# Mutations in a minibinder designed against Lapidilactobacillus concavus lysozyme

Target, lysozyme from Lapidilactobacillus concavus: MIDISSYQSGLTQANFNKMKALGVQTVIVKLTEGTTYTNPAAAQQIRFAKNAGLSIRVYHYARFNTPALAAAEARYFAKVAKSLGLSSNTMFYADMEEGVTATSDVVSNLRTFFNTLSSAGFSNHGTYTGHGYRYCDQIVNVLGKSRAWIAQYP

Starting minibinder: ETTRERAELAFELASGGKARPTPEELERFLAALERRGFDFSSPDAFFSQFNELLPELRRDVAAILQ

Co-folded model of the target and the binder:
């Protein structure tokens, strides 16, 4: 599984075809961050991944530290996902790395985020975080290991 | 052969899709992957390590392209 964001905006259809040929099965595409940012390459990356026969998951880089922000960010994530035609069963990740999100309310805020996604029609959720994230264990305990992807990021 | 193809793809991905390696650049990148203990025996192992070490690989590619 390979993570893709605007950093990889230069990738072509040939690159995605090579991913598939060399044993990649799934790509995770960044859609949104906060309430205002959309990955400008997302539509192209999703199109290339579909054409290559890759499975697609998506993620949102979280900046929320209150229930109101969690709901707003989930609505934005869902809005962009709908505009890109993503199916209701697509795996949606909350990327929990940003320091402002690491509050004692993180589990409650995540539940608000996921509940808001479900209300928008997207009920397949996961969390993406690293070992250095303060509440990594609490997130894993809430979601279970099968829905938490623990990775190292810059 | 497959090892080289995966390394070439990893170089391209770590460059953001902005560069393809010359043969010399690929050899330097292969050395970096070997130094970092990449497992070339399966795609799952290789690309899992790629995701974990992407920040380091981005720096390796930048240094090679310099």
């Amino acid at each position: 599984m390979i993570d893709i964001s605007s950093y990889q905006s230069g990738l072509t259809q040939a690159n995605f075809n090579k991913m598939k040929a060399l044993g990649v099965q799934t790509v995770i595409v960044k859609l949104t961050e906060g309430t205002t940012y959309t990955n400008p390459a997302a539509a192209q990356q999703i199109r290339f991944a579909k054409n290559a026969g890759l499975s697609i998951r998506v993620y949102h880089y979280a900046r929320f530290n209150t229930p109101a922000l969690a709901a707003a960010e989930a609505r934005y994530f869902a809005k962009v996902a709908k505009s890109l035609g993503l199916s209701s069963n697509t795996m949606f990740y909350a990327d929990m790395e940003e320091g402002v999100t690491a509050t004692s309310d993180v589990v409650s805020n995540l539940r608000t985020f996921f509940n808001t996604l479900s209300s928008a029609g997207f009920s397949n959720h996961g969390t993406y975080t690293g070992h250095g994230y303060r509440y990594c264990d609490q997130i894993v305990n809430v979601l279970g290991k099968s829905r938490a992807w623990i990775a190292q990021y810059p | 052969e497959t090892t080289r193809e995966r390394a070439e793809l990893a170089f391209e991905l770590a460059s953001g899709g902005k560069a393809r390696p010359t043969p010399e650049e690929l050899e330097r990148f292969l050395a970096a992957l070997e130094r970092r203990g990449f497992d070339f025996s399966s795609p799952d192992a290789f690309f899992s390590q790629f995701n974990e070490l992407l920040p380091e690989l981005r720096r390796d590619v930048a240094a090679i392209l310099q």

Every structure and outcome described here was computed, and none was measured experimentally.

## Step 1: L to E at position 9 and D to E at position 44

With E at both binder positions, the design ranked far lower than the parent, initially the starting sequence. L9, on the binder's first helix, had rested against K18, M19 and L22 of a target helix, while binder D44 only grazed target G23. The variant could not be placed reliably on the target. A charge on that largely nonpolar patch was a plausible cause, although the mutations were not separated.

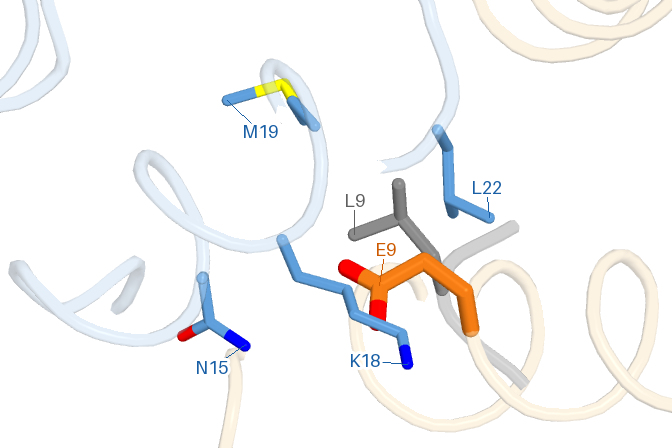
L to E at binder position 9 near target N15, K18, M19 and L22, with the old side chain gray, the new one orange and target residues blue. Throughout, dashed lines are the polar contacts of just the one model drawn; the description keeps to bonds found in a majority of the models.

## Step 2: L to I at position 9 and N to D at position 51

Combining I9 and D51 in the binder was computed to be highly unfavorable. N51, on the third helix, had hydrogen-bonded to the backbone of target M1 and lain against target I2 and W149. No dependable binding mode emerged. Aspartate lacks the amide donor of asparagine, and isoleucine branches closer to the backbone than leucine, so either could have disturbed the fit.

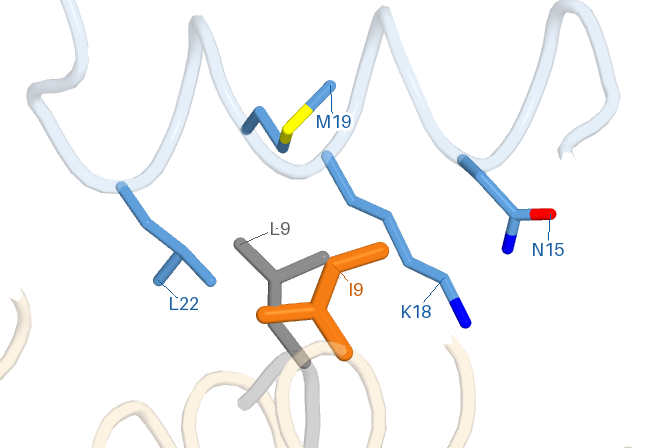
L to I at binder position 9, with target N15, K18, M19 and L22.

## Step 3: L to Y at position 13 and F to M at position 47

The binder carrying Y13 and M47 greatly underperformed the parent in silico. L13 had nestled among target I2, L11 and M19, and F47 had covered target I2 and V24. The variant's position on the target was uncertain. Both mutations reshaped the hydrophobic contact around I2, one adding a bulky ring with a hydroxyl and the other removing a ring.

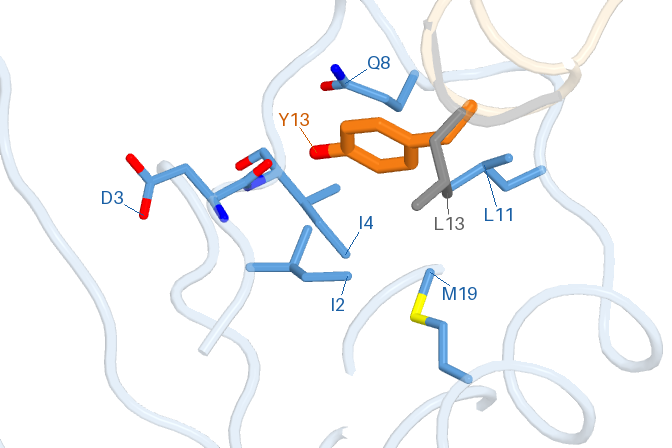
L to Y at binder position 13, overlaid on the parent's pose, with target I2, D3, I4, Q8, L11 and M19.

## Step 4: G to H at position 16 and D to S at position 44

Introducing H16 and S44 ranked worse than the parent. In the loop after the binder's first helix, G16 had formed a main-chain hydrogen bond with target G10. H16 instead leaned on target Q8, and S44 brushed target M1 rather than G23. Binder N51 also lost its bond to M1, and binder R58 its contact with target Y7. The loop may have needed glycine's flexibility, though S44 could have contributed.

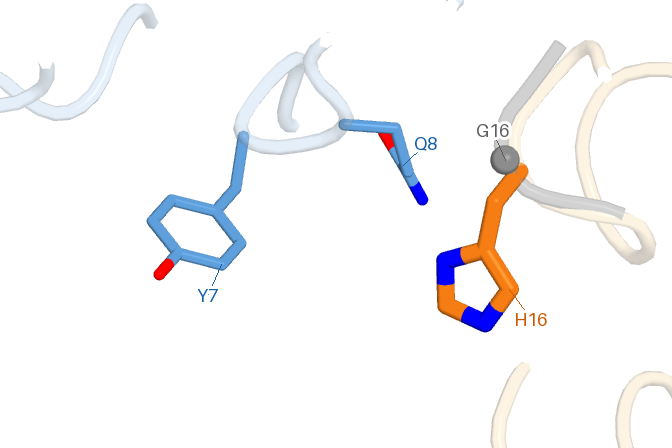
G to H at binder position 16, with target Y7 and Q8.

## Step 5: E to H at position 5 and N to F at position 51

Placing H5 and F51 in the binder was predicted to diminish binding sharply. E5 had lain against target L22, and no trustworthy complex was obtained to show the new contacts. Phenylalanine could not have reproduced the side-chain hydrogen bond from N51 to target M1 and may have crowded the site, but its share of the loss was unresolved.

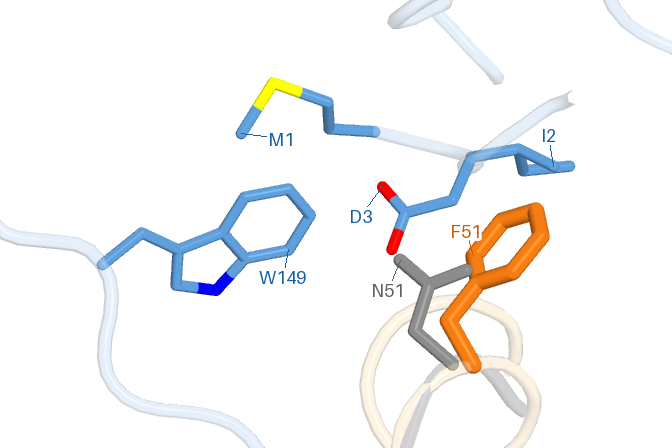
N to F at binder position 51, overlaid on the parent's pose, with target M1, I2, D3 and W149.

## Step 6: L to N at position 9

On its own, N at binder position 9 ranked far lower. The contact of L9 with target K18, M19 and L22 gave way to a complex with no well-defined arrangement. A small polar amide probably could not cover this nonpolar surface. Such sensitivity suggested that losing leucine could also have mattered in steps 1 and 2.

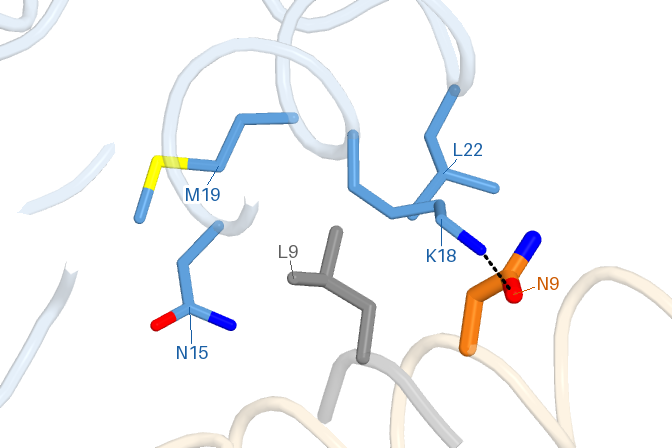
L to N at binder position 9, with target N15, K18, M19 and L22.

## Step 7: E to V at position 5 and L to A at position 13

The binder with V5 and A13 ranked much worse than the parent and could not be positioned with certainty. Alanine was presumably too short to fill the space L13 had occupied among target I2, L11 and M19, while valine, which suits helices poorly, altered the contact with target L22. With step 3, this hinted that position 13 needed leucine's size and shape, although neither step isolated it.

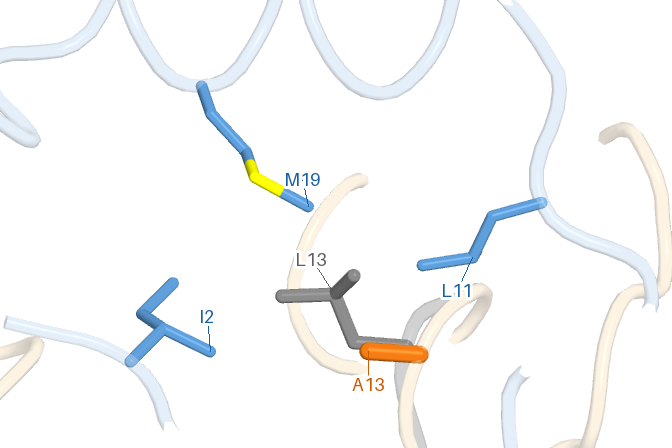
L to A at binder position 13, overlaid on the parent's pose, with target I2, L11 and M19.

## Step 8: G to V at position 17

Valine at binder position 17 was computed to be unfavorable. G17 had only skimmed target G10 and L11, and V17 made no persistent contact. Hydrogen bonds from binder G16 to target G10 and from binder E12 to target N15 disappeared. The glycine therefore seemed to matter through loop shape, since it can adopt backbone angles that valine cannot.

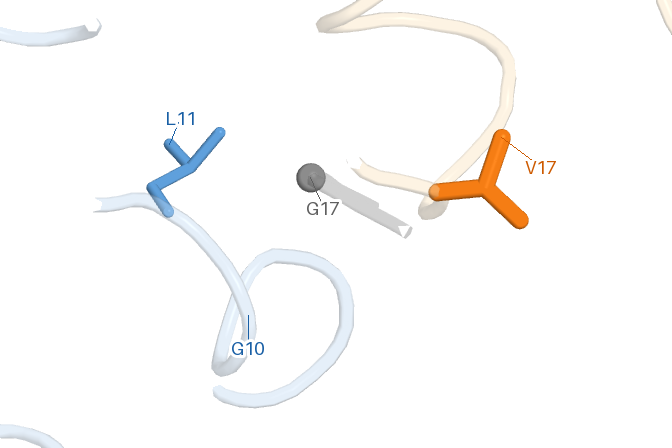
G to V at binder position 17, with target G10 and L11.

## Step 9: G to V at position 16 and P to I at position 55

With V16 and I55, the binder underperformed heavily in silico. G16 had supplied the backbone bond to target G10, whereas P55, in the third helix, had no consistent target contact. The variant had no reliable docked arrangement. Valine may have distorted the loop, in line with step 4, but replacing proline could also have changed the helix.

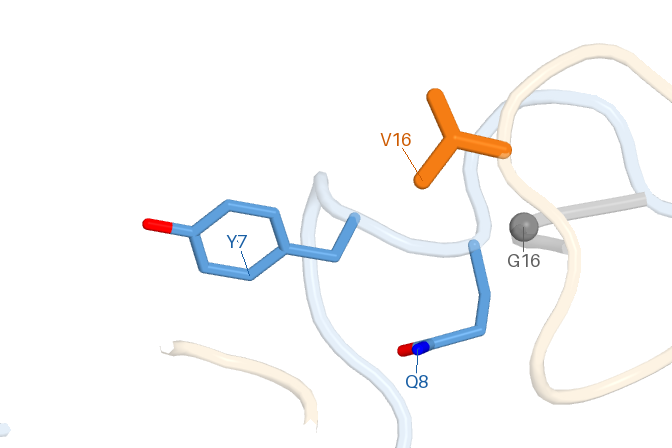
G to V at binder position 16, with target Y7 and Q8.

## Step 10: N to V at position 51 and P to F at position 55

Pairing V51 with F55 in the binder was predicted to diminish binding greatly, and the modelled complex was too uncertain to interpret. Valine removed the amide with which N51 had bonded to target M1. Phenylalanine added a large ring where proline had made no lasting target contact.

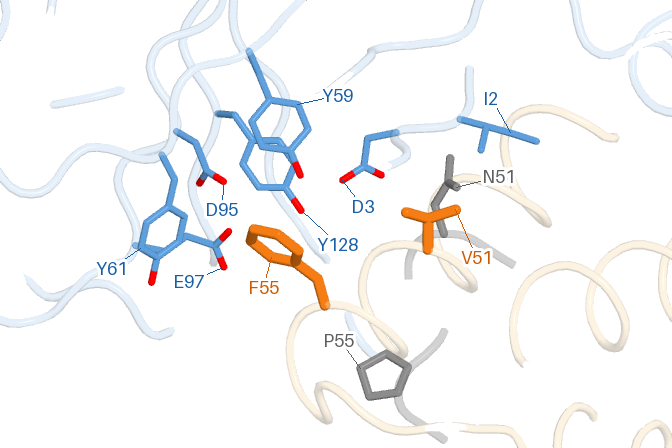
N to V at binder position 51 and P to F at position 55, with target I2, D3, Y59, Y61, D95, E97 and Y128.

## Step 11: F to L at position 47

Leucine alone at binder position 47 ranked far below the parent. F47 had spanned target I2 and V24, but the variant found no convincing placement. Hydrophobicity was apparently insufficient without the broad, flat ring, a reading that also fitted the methionine variant of step 3.

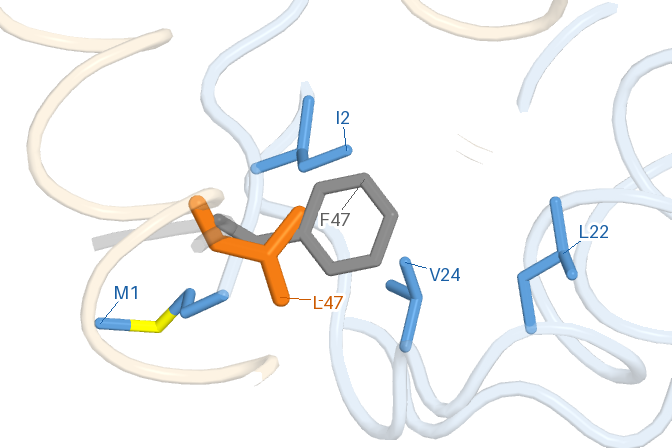
F to L at binder position 47, with target M1, I2, L22 and V24.

## Step 12: N to V at position 51

By itself, V at binder position 51 ranked lower than the parent. It kept the contact with target I2 but lost both the bond to the M1 backbone and the contact with W149. This supported a role for the amide, which every replacement at this position had lacked. The loss was milder than in step 10, implying that F55 had added to that one.

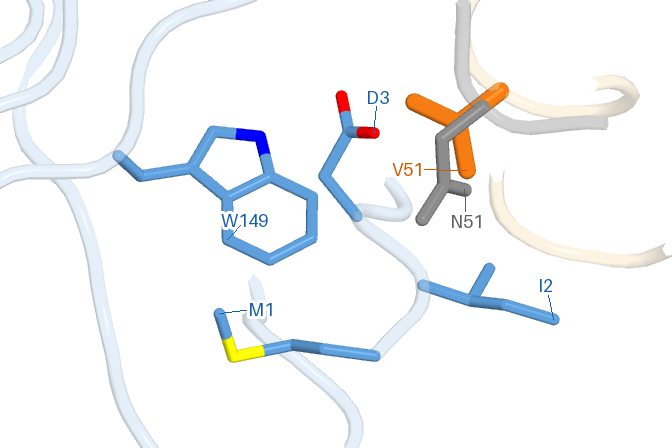
N to V at binder position 51, with target M1, I2, D3 and W149.

## Step 13: E to I at position 12

Isoleucine at binder position 12 outperformed the parent in silico. E12, on the first helix, had formed a hydrogen bond with target N15 and a salt bridge with target K18. I12 only lightly touched target L11 and N15, while binder E5 gained a salt bridge to K18. The exposed polar contacts were apparently replaceable, and a nonpolar neighbor may have suited L11, though the contacts did not fully explain the gain. This variant became the parent.

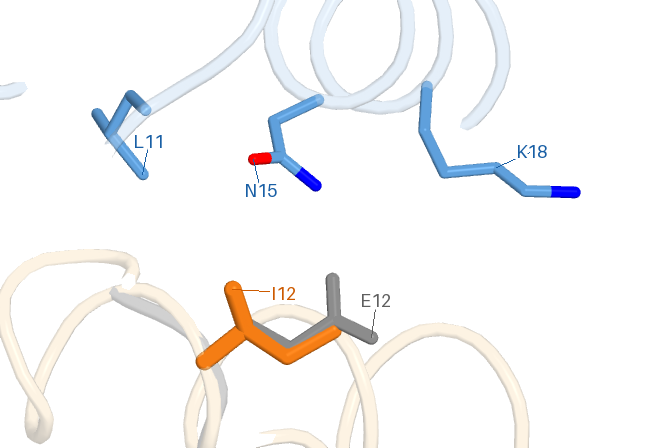
E to I at binder position 12, with target L11, N15 and K18.

## Step 14: S to R at position 15 and K to F at position 18

Adding R15 and F18 to the binder was computed to be strongly unfavorable relative to the new parent. R15, like S15, made only glancing contact with target Y7. Binder K18, in the loop, had just reached target S9, and F18 made no stable contact. These small differences did not explain so large a loss.

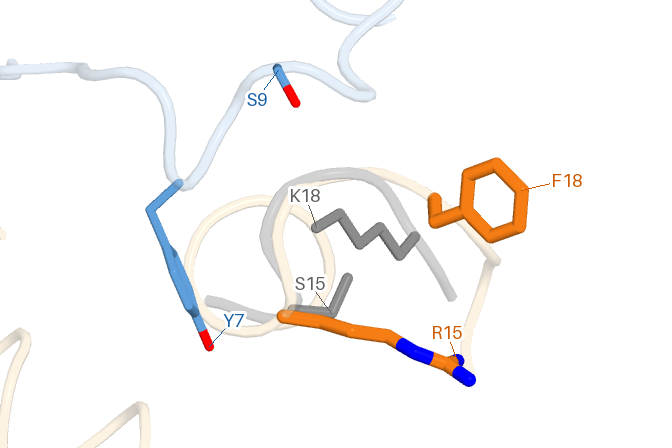
S to R at binder position 15 and K to F at position 18, with target Y7 and S9.

## Step 15: K to R at position 18 and L to M at position 54

The binder with R18 and M54 ranked higher than the parent. Where lysine had merely grazed target S9, R18 hydrogen-bonded to S9 and to the backbone of target Y7. M54, like L54, was in marginal contact with target Q8. Arginine's longer reach and multiple donors plausibly suited this polar target loop, although its effect was not isolated. Both mutations were carried forward.

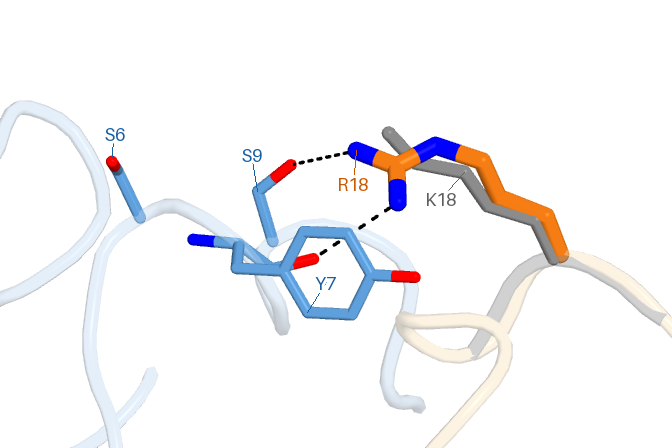
K to R at binder position 18, with target S6, Y7 and S9.

## Step 16: S to K at position 15 and R to A at position 20

Introducing K15 and A20 into the binder ranked far worse. Position 15 went from a faint contact to a backbone hydrogen bond with target Y7, and binder L13 gained one with target Q8. Position 20 had no sustained target contact before or after. However, binder G16 lost its bond to target G10, and binder R18 its bonds to Y7 and S9. The loop had apparently shifted, giving up more than it gained.

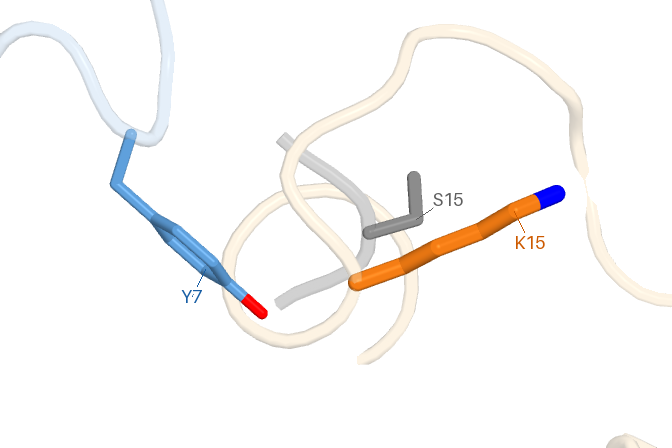
S to K at binder position 15, with target Y7.

## Step 17: E to Q at position 52

Glutamine at binder position 52 was computed to be about neutral, and the parent was retained. E52, on the third helix, had rested on target A151 and Q152, whereas Q52 only brushed Q152. Binder R18 also lost its bond to target S9. Neither that bond nor the negative charge at position 52 appeared essential.

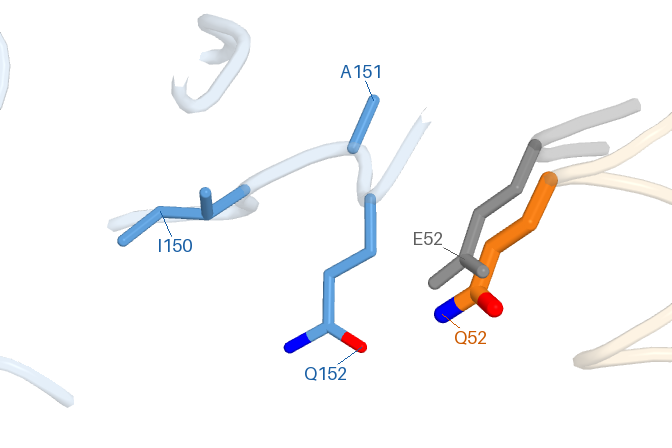
E to Q at binder position 52, with target I150, A151 and Q152.

## Step 18: G to E at position 16 and E to L at position 56

With E16 and L56, the binder fell far behind the parent in silico. E16 lay against target Y7 instead of bonding to G10, and L56 lost the contact E56 had made with target P154. Binder A14 and R18 lost their hydrogen bonds to Y7, and R18 its bond to S9. A disturbed loop again seemed likely, although position 16 was never mutated alone.

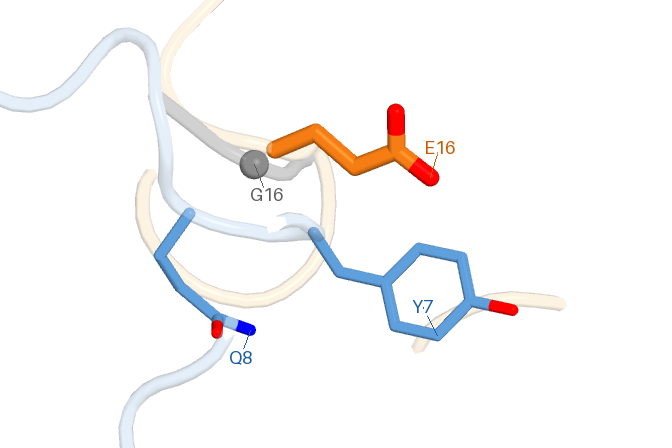
G to E at binder position 16, with target Y7 and Q8.

## Step 19: R to L at position 6 and E to R at position 52

Placing L6 and R52 in the binder was predicted to boost binding. L6 gave up the hydrogen bond from R6 to the target L22 backbone but stayed against that residue, and R52 kept the contacts with target A151 and Q152. Binder E5 gained contact with target K18, while binder L13 gained contact with target I2 and a backbone bond to Q8. Leucine beside L22 may have seated the first helix better, but the credit could not be divided. Both mutations were kept.

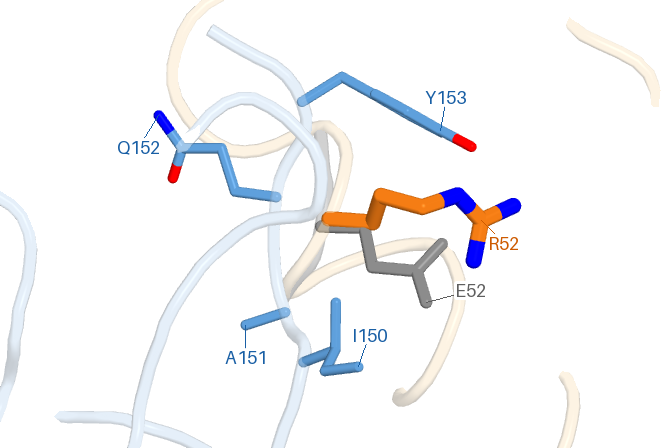
E to R at binder position 52, with target I150, A151, Q152 and Y153.

## Final design and target preferences

The best design combined the mutations of steps 13, 15 and 19. It ranked far higher than the starting binder, and its interface was predicted with confidence.

Final minibinder: ETTRELAELAFILASGGRARPTPEELERFLAALERRGFDFSSPDAFFSQFNRLMPELRRDVAAILQ

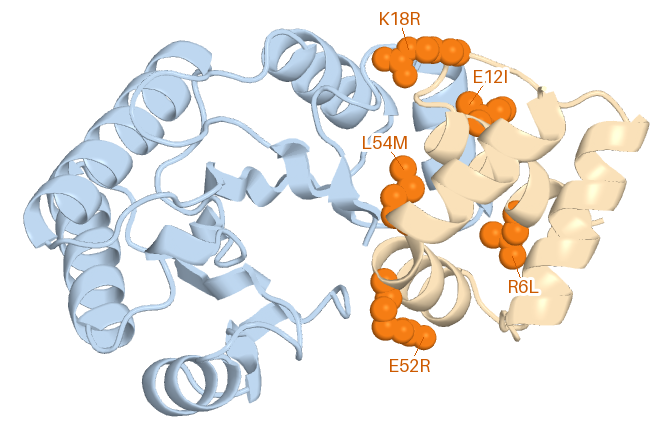
The final complex, with the target pale blue, the binder pale orange and side chains that differ from the start as orange spheres.

The predictions favored a closely fitted hydrophobic center: binder L9 on target M19 and L22, binder L13 on target I2 and L11, and the ring of binder F47 across target I2 and V24. Binder L6 and P43 flanked target L22, and isoleucine was preferred to glutamate at binder position 12.

Around this center, the predictions favored hydrogen bonds to the target backbone, from the amide of binder N51 to M1 and D3 and from binder A14 and R18 to Y7. Glycines at binder positions 16 and 17 appeared to let the loop pair with target G10. At the edges, binder E5 formed a salt bridge with target K18, binder M54 and R58 lay against target Y7, and binder position 52 accepted long polar side chains of differing charge.

The predictions argued against polar residues at binder position 9, smaller side chains at 47, loss of the amide at 51 and valine at 17. Replacing L13, S15, G16 or P55 also looked best avoided, although that evidence came only from paired mutations.